The target is interleukin-1.

Target sequence: MIGKKPRNLTHGPPSTQHISAGEWGSGGGGGGEDNGGEALPSQLNPKTGKVNDLNQQVWALQGQTLVAVPQRAHVAPVTVTVITCKYPEALEQGKGDPIYLGIQNPEMCLFCKDVGGQPTLQLKEENIMELYYQDKPMKPFLFYRAKTGRTSTLESVAFPGWFIASSQEGQPIFLTSDLGTLYNTAFDLNIND

Starting minibinder: MKKIEYKSPDGEGYIQIVESESEDYKVRQVEMKAGDNPKLVQYNVKTKLFVMPGEDKALTLEEFLKEEPFKEVLEKLKEEGLLDILLKIILEE

Co-folded model of the target and the binder:
Amino acid sequence: MIGKKPRNLTHGPPSTQHISAGEWGSGGGGGGEDNGGEALPSQLNPKTGKVNDLNQQVWALQGQTLVAVPQRAHVAPVTVTVITCKYPEALEQGKGDPIYLGIQNPEMCLFCKDVGGQPTLQLKEENIMELYYQDKPMKPFLFYRAKTGRTSTLESVAFPGWFIASSQEGQPIFLTSDLGTLYNTAFDLNIND
Amino acid sequence: MKKIEYKSPDGEGYIQIVESESEDYKVRQVEMKAGDNPKLVQYNVKTKLFVMPGEDKALTLEEFLKEEPFKEVLEKLKEEGLLDILLKIILEE
């Protein structure tokens, strides 16, 4: 197991006082315990839910691009999927829970890739449970979920210091390293209600 | 981190530029509005390439200026006196 922590990230996340407390139910989707009444361990399902940003925008799929838009009658918000990576000891400590993050219908996962010399957030057709069952953390698909009040930030594991963000105008969600100024990096992930 | 904002005199158009830097990356996030639909693009200072959020394609400066979805907003920003400012800031080393 690779046990060395990244040593290059010295900035703590910037604090903003607009981040509210969020209560996330942690229903089924754990290991093979009977706490959820689920069948066999190989039958585990990711947690599901909806996402809101601080501007009351939801995530929706437009073509192959995930966008943050105001919820309206013709908008179909995506259902997100979440499952925690089972190898947190191989990742940086103190940054929150490392999660895989995807959507349903179509089944896709969010991941981070270098395009044009910069970290870029993308979607890939991928089964989130196949990532979860790998024998190592699949870092391009992982995000540190750090709760601050009711919301969470989502930092790329593969690109330290880069966070999922939305703009105020219904644009694609993207990666930024600029916390708490122009772009929203705090999300209310309403999982397993 | 630096942030820069310029607005047109009537307040309808704007450019907003935020420089994001990490160990391996120096990137300018650019939000541009001239009309109803703001556009986002990221510019890497070292590679001199533009990338739209969520896209798997990088653009040269020439492509950024001449191709949609940016051509229309950039033409409108030029009419509002913001394009030269935008390019001066983005391309500054």
């Amino acid at each position: 197991m690779i046990g060395k922590k990244p040593r290059n990230l010295t900035h703590g996340p910037p604090s903003t006082q607009h981040i509210s407390a969020g209560e996330w139910g942690s229903g089924g989707g754990g290991g093979g315990e009977d706490n959820g009444g689920e069948a066999l361990p190989s039958q585990l399902n990711p947690k599901t839910g909806k996402v809101n940003d601080l501007n009351q925008q939801v995530w929706a799929l437009q073509g192959q691009t995930l966008v943050a838009v105001p919820q309206r009658a013709h908008v179909a918000p995506v259902t997100v999927t979440v499952i925690t990576c089972k190898y947190p000891e191989a990742l940086e400590q103190g940054k929150g829970d490392p999660i895989y993050l995807g959507i349903q219908n179509p089944e896709m996962c969010l991941f981070c890739k270098d395009v044009g010399g910069q970290p870029t957030l993308q979607l890939k057709e991928e089964n989130i449970m196949e990532l979860y069952y790998q024998d190592k953390p699949m870092k391009p698909f992982l995000f540190y979920r750090a709760k601050t009040g009711r919301t969470s930030t989502l930092e790329s594991v593969a690109f330290p210091g880069w966070f999922i963000a939305s703009s105020q105008e219904g644009q694609p969600i993207f990666l930024t390293s600029d916390l708490g100024t122009l772009y929203n990096t705090a999300f209310d992930l309403n999982i397993n209600d | 981190m630096k942030k820069i904002e310029y607005k047109s005199p009537d307040g309808e158009g704007y450019i907003q530029i935020v420089e994001s830097e990490s160990e391996d990356y120096k990137v300018r996030q650019v939000e541009m509005k001239a009309g109803d639909n703001p556009k986002l693009v990221q510019y890497n200072v070292k590679t001199k390439l533009f990338v739209m959020p969520g896209e798997d394609k990088a653009l040269t400066l020439e492509e950024f200026l001449k191709e949609e979805p940016f051509k229309e907003v950039l033409e409108k920003l030029k009419e509002e006196g913001l394009l030269d400012i935008l390019l001066k800031i983005i391309l500054e080393e």

Nothing here is measured: all structures and binding effects are computational predictions.

Problem: Sort the binder swap Met1→Glu into one of three bins: stronger binder, weaker binder, or no change.

Solution: No change is predicted. At the binder's N-terminus, Met1 rests against target Asp178. Glutamate keeps that contact and adds a hydrogen bond to the backbone of target Gly180, but brings two negative charges together, which may cancel the gain. The starting design remains the template, the best design so far, on which each candidate is built and against which it is judged.

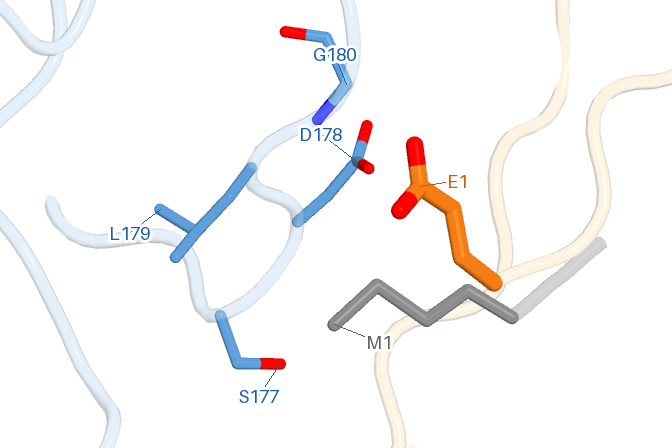
Met1→Glu beside target Ser177, Asp178, Leu179 and Gly180, with the old side chain gray, the new one orange and target residues blue. These views use one predicted model apiece and draw its polar contacts as dashes; the discussion ignores those that don't recur across predictions.

Problem: Would dropping Tyr25→Gln from the panel mean missing a better binder?

Solution: No, drop it; predicted binding declines. Tyr25, on the binder's third strand, hydrogen-bonds to target Asp114 and lies against Gly117, Gln118, Pro119, Phe159 and Trp162. Glutamine retains only the Pro119 contact. Despite small gains elsewhere, this patch seems to need a broad ring with a polar tip.

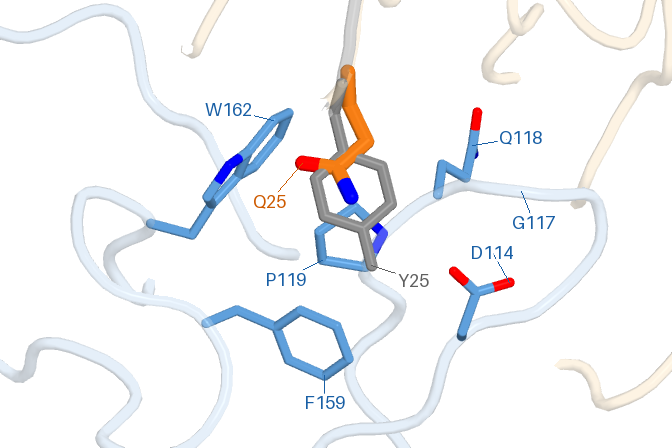
Tyr25→Gln with target Asp114, Pro119, Phe159 and Trp162.

Problem: Before Lys3→Ile, Val27→Tyr and Val51→Leu go on the order sheet together, do they hurt binding?

Solution: Yes, modelled binding suffers. Binder position 3, on the first strand, has no lasting target contact either way. On the third strand, Tyr27 keeps valine's contacts with target Gln118 and Trp162 and adds hydrogen bonds to Thr176 and Ser177. On the fifth, Leu51 additionally reaches target Thr120. Binder Tyr25 loses touch with target Gly117, so the extra bulk may disturb the fit, but no single swap can be blamed.

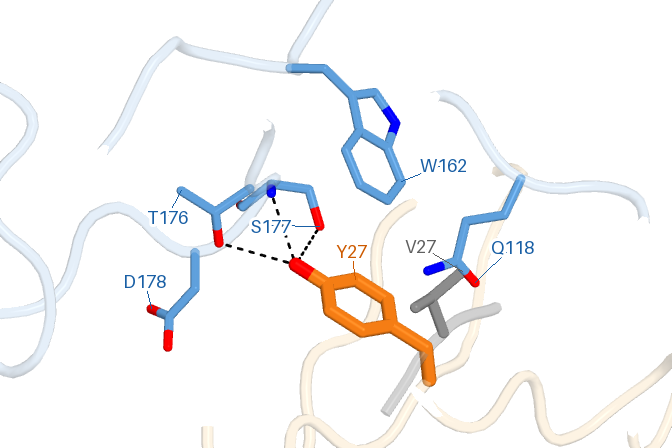
Val27→Tyr with target Gln118, Trp162, Thr176 and Ser177.

Problem: Predict the joint effect of Gln29→Tyr, Asn44→Tyr and Thr47→Gln on complex formation.

Solution: Complex formation is predicted to be strongly disfavoured. In the template, third-strand Gln29 lies against target Phe174 and Tyr183, while fourth-strand Asn44 and loop residue Thr47 hydrogen-bond to the target backbone at Gly117 and Gly116, respectively. Larger side chains may not fit so close to that glycine loop, but the candidate cannot be placed reliably on the target, so its contacts are unknown.

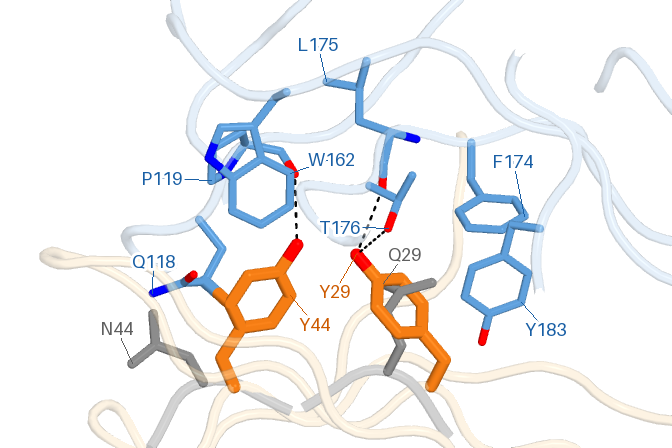
Gln29→Tyr and Asn44→Tyr with target Gln118, Trp162, Phe174 and Tyr183.

Problem: Does Asp56→Pro hurt binding?

Solution: Yes, it is predicted to hurt. From a binder loop, Asp56 forms a salt bridge with target Lys113 and leans on Gln122. Uncharged proline only grazes target Val115 and Gln122, and neighbouring binder Glu55 loses its backbone hydrogen bond to Gln122. Both polar links probably help anchor this loop.

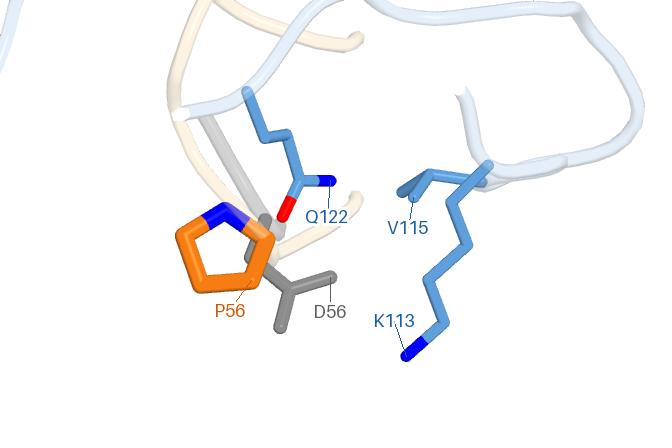
Asp56→Pro with target Lys113, Val115 and Gln122.

Problem: Would Tyr25→Leu, Pro38→Asp and Gln42→Tyr make the binder better?

Solution: Probably not; the prediction is far worse, with no trustworthy bound arrangement. Leucine lacks the ring and hydroxyl that binder Tyr25 uses. In the template, the backbone of loop residue Pro38 hydrogen-bonds to target Gln171, and fourth-strand Gln42 bonds to target Gln118 and the Leu175 backbone. Losing Tyr25 plausibly contributes, though the three effects cannot be separated.

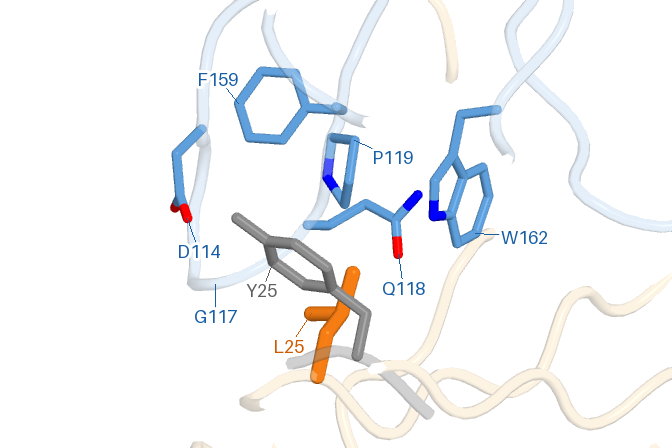
Tyr25→Leu with target Asp114, Pro119, Phe159 and Trp162.

Problem: Sort the combination of Lys3→Tyr, Glu31→Leu and Glu55→Phe: stronger binder, weaker binder, or no change?

Solution: Stronger binder, by prediction. Binder Tyr3 settles against target Leu182, where lysine had no steady partner. On the third strand, Leu31 trades glutamate's hydrogen bond to target Ser167 for packing against Gln168. Loop position 55 keeps its backbone bond to target Gln122, and binder Gln29 gains a hydrogen bond to target Thr176. Added nonpolar contact may explain the improvement. All three swaps enter the template.

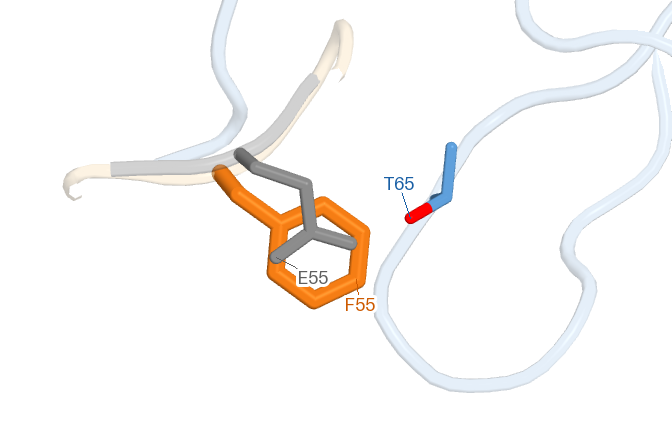
Glu55→Phe with target Thr65.

Problem: On this template, would leaving out Asp56→Pro mean missing a better binder?

Solution: No; computed binding falls sharply. The salt bridge to target Lys113 disappears again, along with the backbone bond from binder position 55 to target Gln122. Farther away, binder Val18 leaves target Tyr183 and binder Glu21 loses its bond to target Ser177. New packing elsewhere apparently cannot compensate.

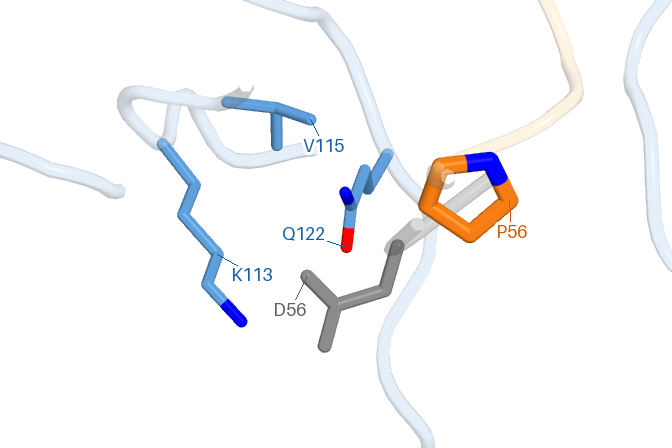
Asp56→Pro beside target Lys113, Val115 and Gln122.

Problem: Before ordering Glu21→Phe with Asn44→Val and Ala58→Val, should we expect harm to binding?

Solution: Yes, predicted binding suffers badly. In the template, second-strand Glu21 bonds through its backbone to target Ser177, Asn44 bonds to the backbone of target Gly117, and loop residue Ala58 skims target Val115 and Gly116. Valine cannot supply asparagine's side-chain hydrogen bond, which may matter, but the modelled complex is too uncertain to show a cause.

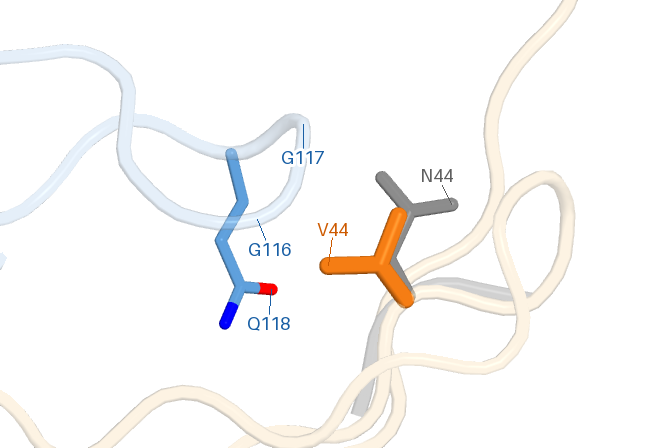
Asn44→Val, with the candidate laid onto the template's pose, beside target Gly116, Gly117 and Gln118.

Problem: Predict how Ser22→Ala, Phe55→Arg and Ala58→Leu together affect complex formation.

Solution: It is predicted to be disfavoured. On the binder's second strand, Ala22 loses serine's side-chain hydrogen bond to target Trp162, although it still touches that residue and bonds through its backbone. Binder Arg55 loses the backbone bond to target Gln122. Binder Leu58 sits more fully on target Val115 and Gly116, while binder Leu49 and Pro53 each shed a contact. The lost polar links may outweigh the added packing.

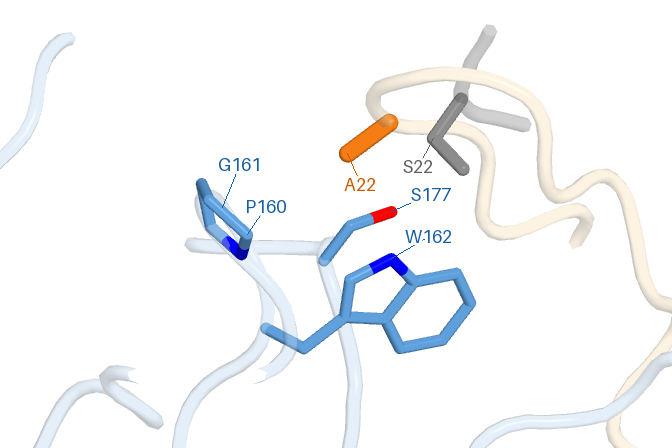
Ser22→Ala, with the template laid onto the candidate's pose, beside target Pro160, Gly161, Trp162 and Ser177.

Problem: Does Val51→Phe hurt binding?

Solution: Yes, weaker binding is expected. Like valine, phenylalanine meets target Val115 and Gln118, and it also reaches Thr120, so the contacts alone do not explain the decline. The ring may be too bulky against these target strands, consistent with the earlier candidate containing Leu51.

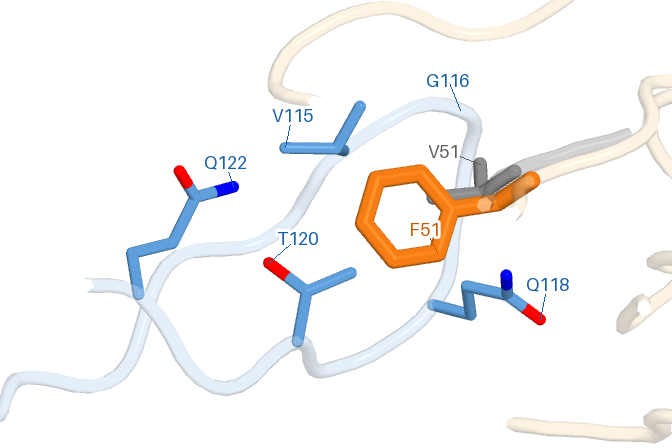
Val51→Phe with target Val115, Gln118 and Thr120.

Problem: Would Ser20→Lys, Gln29→Val and Gln42→Met improve the binder?

Solution: Probably not; it looks far worse in the prediction. On the second strand, Lys20 keeps serine's bond to the target Ser177 backbone but loses the Asp178 bond and Trp162 contact. The nonpolar binder residues Val29 and Met42 give up hydrogen bonds to target Thr176 and Leu175, respectively. Binder Glu21, Ser22 and Tyr25 lose hydrogen bonds too, suggesting an interdependent polar network.

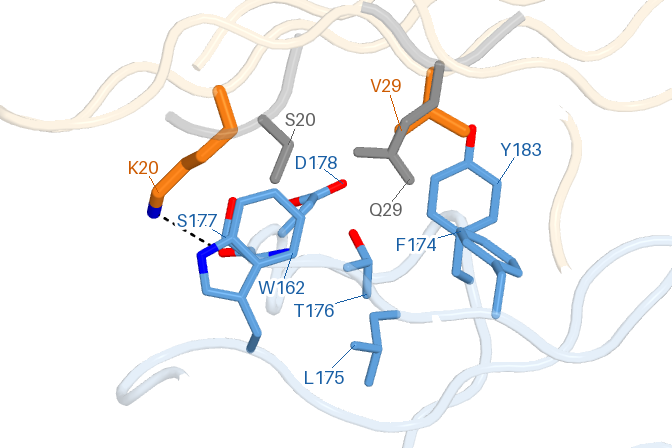
Gln29→Val and Ser20→Lys with target Trp162, Thr176, Ser177, Asp178 and Tyr183.

Problem: Which bin suits Asp56→Tyr: stronger binder, weaker binder, or no change?

Solution: Weaker binder, as computed. Tyrosine still rests against target Gln122 but cannot form the salt bridge with Lys113, and binder Phe55 loses its backbone bond to Gln122. The trouble at position 56 therefore seems to go beyond proline's rigidity.

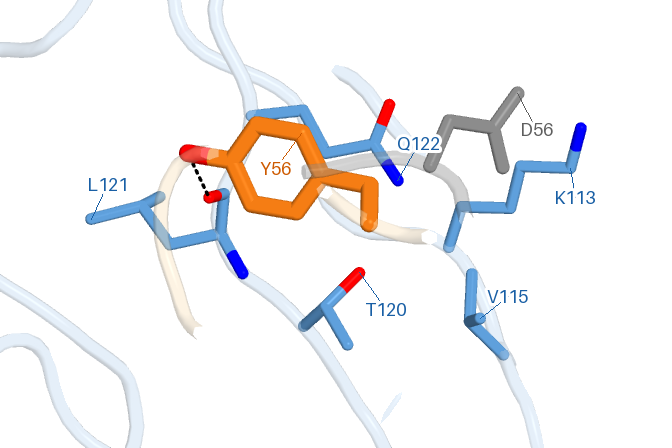
Asp56→Tyr with target Lys113, Val115 and Gln122.

Problem: Suppose the candidate with Leu31→Gly, Leu49→Lys and Asp56→Pro is dropped. Is a better binder missed?

Solution: No, drop it; predicted binding declines steeply. Binder Gly31 has no side chain to lay against target Gln168. Fifth-strand Lys49 loses leucine's contact with target Gly116, and Pro56 again forfeits the salt bridge. The binder shifts on the target, perhaps because several footholds vanish at once. Asp56→Pro is very costly alone, so the other swaps' share is unclear.

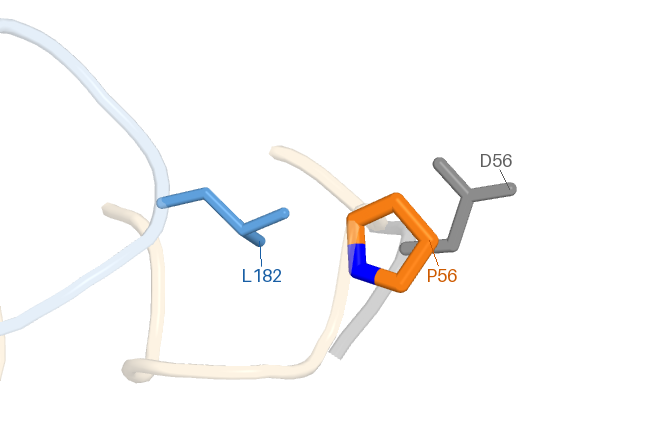
Asp56→Pro, with the template laid onto the candidate's pose, beside target Leu182.

Problem: Before Asp56→Trp goes on the order sheet, does it hurt binding?

Solution: Yes, binding is predicted to suffer. Despite its size, tryptophan only brushes target Val115 and Gln122. The salt bridge to target Lys113 and the neighbouring backbone bond are lost, as with proline and tyrosine. Bulk appears to be no substitute for a short acidic side chain here.

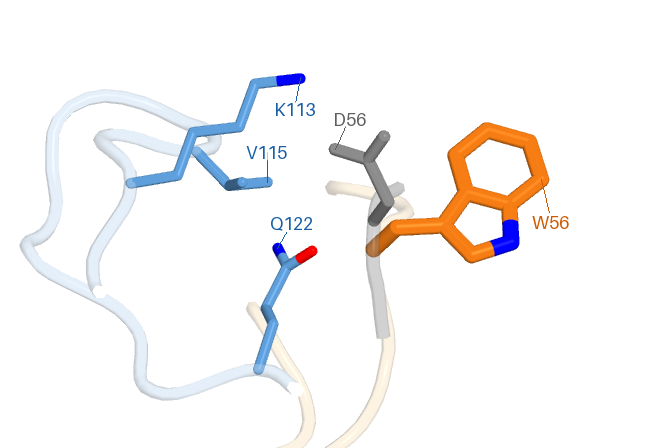
Asp56→Trp with target Lys113, Val115 and Gln122.

Problem: Predict the effect of Tyr14→Thr, Val18→Lys and Ser20→Asn on complex formation.

Solution: These second-strand swaps are predicted to leave it about the same. Binder Tyr14 has only a glancing contact with target Gln168 to lose. Binder Lys18 gains a salt bridge with target Asp178 but gives up Tyr183. Binder Asn20 still hydrogen-bonds to target Ser177 and Asp178 but leaves Trp162, and binder Glu21 loses its backbone bond. Gains and losses may balance, and the template stays as it is.

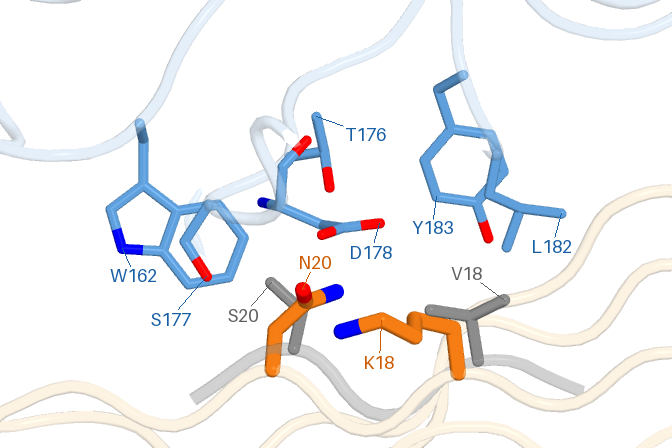
Ser20→Asn and Val18→Lys with target Trp162, Ser177, Asp178 and Tyr183.

Problem: Does Phe55→Glu hurt binding?

Solution: No, it is predicted to help greatly, and this candidate becomes the template. Both residues bond through their backbone to target Gln122, and the one added contact, binder Asn44 against target Gln118, hardly explains so large a gain. Phenylalanine has no packing partner on the target, so a charged, water-friendly side chain may suit this loop better. Since this restores the starting residue, the earlier triple swap apparently succeeds despite Phe55.

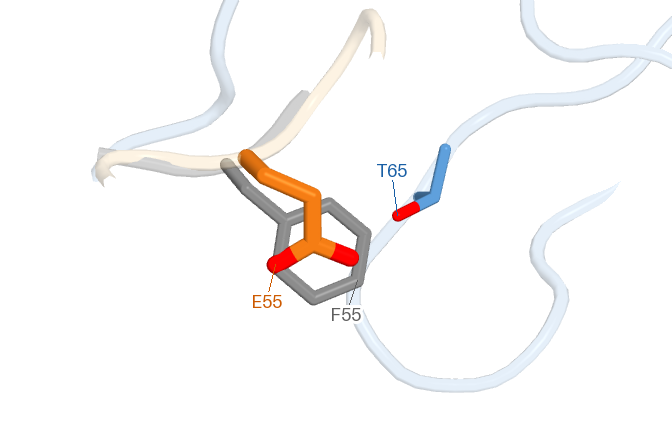
Phe55→Glu with target Thr65.

That candidate is the best of the series, with far better predicted binding than the start. It differs from the start only by Lys3→Tyr and Glu31→Leu, whose separate contributions are untested.

Final sequence: MKYIEYKSPDGEGYIQIVESESEDYKVRQVLMKAGDNPKLVQYNVKTKLFVMPGEDKALTLEEFLKEEPFKEVLEKLKEEGLLDILLKIILEE

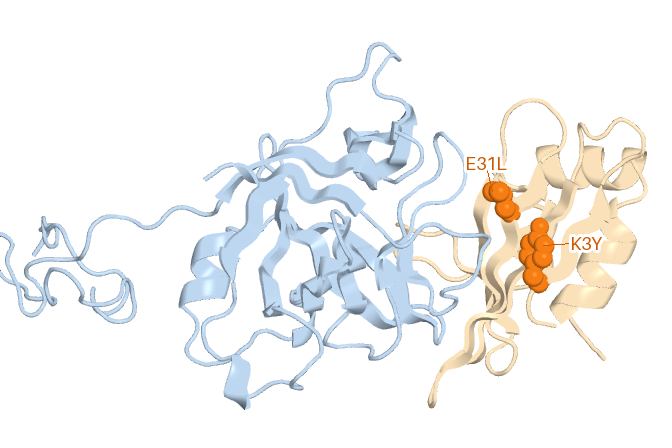
The whole final complex, with the target pale blue, the binder pale orange and side chains that differ from the start as orange spheres.

The predictions favour a binder that combines nonpolar packing with well-placed polar links. For packing, they favour Tyr25 against target Pro119, Phe159 and Trp162, with its hydroxyl reaching Asp114, and the pair of Tyr3 against target Leu182 and Leu31 against target Gln168 and Gln171. In the binder loop beside target Gln122, they favour two acids: Glu55, and Asp56 paired with target Lys113. Compact valine is preferred at binder position 51 and possibly at 27. Hydrogen-bonding side chains at binder positions 20, 22, 29, 42, 44 and 47 also look worth keeping, though that evidence comes from combined swaps.

The predictions argue against removing the binder's ring at 25, placing phenylalanine at 51 or 55, or trading Asp56 for proline or an aromatic residue. They also discourage replacing several of the binder's hydrogen-bonding side chains at once with bulky or nonpolar ones.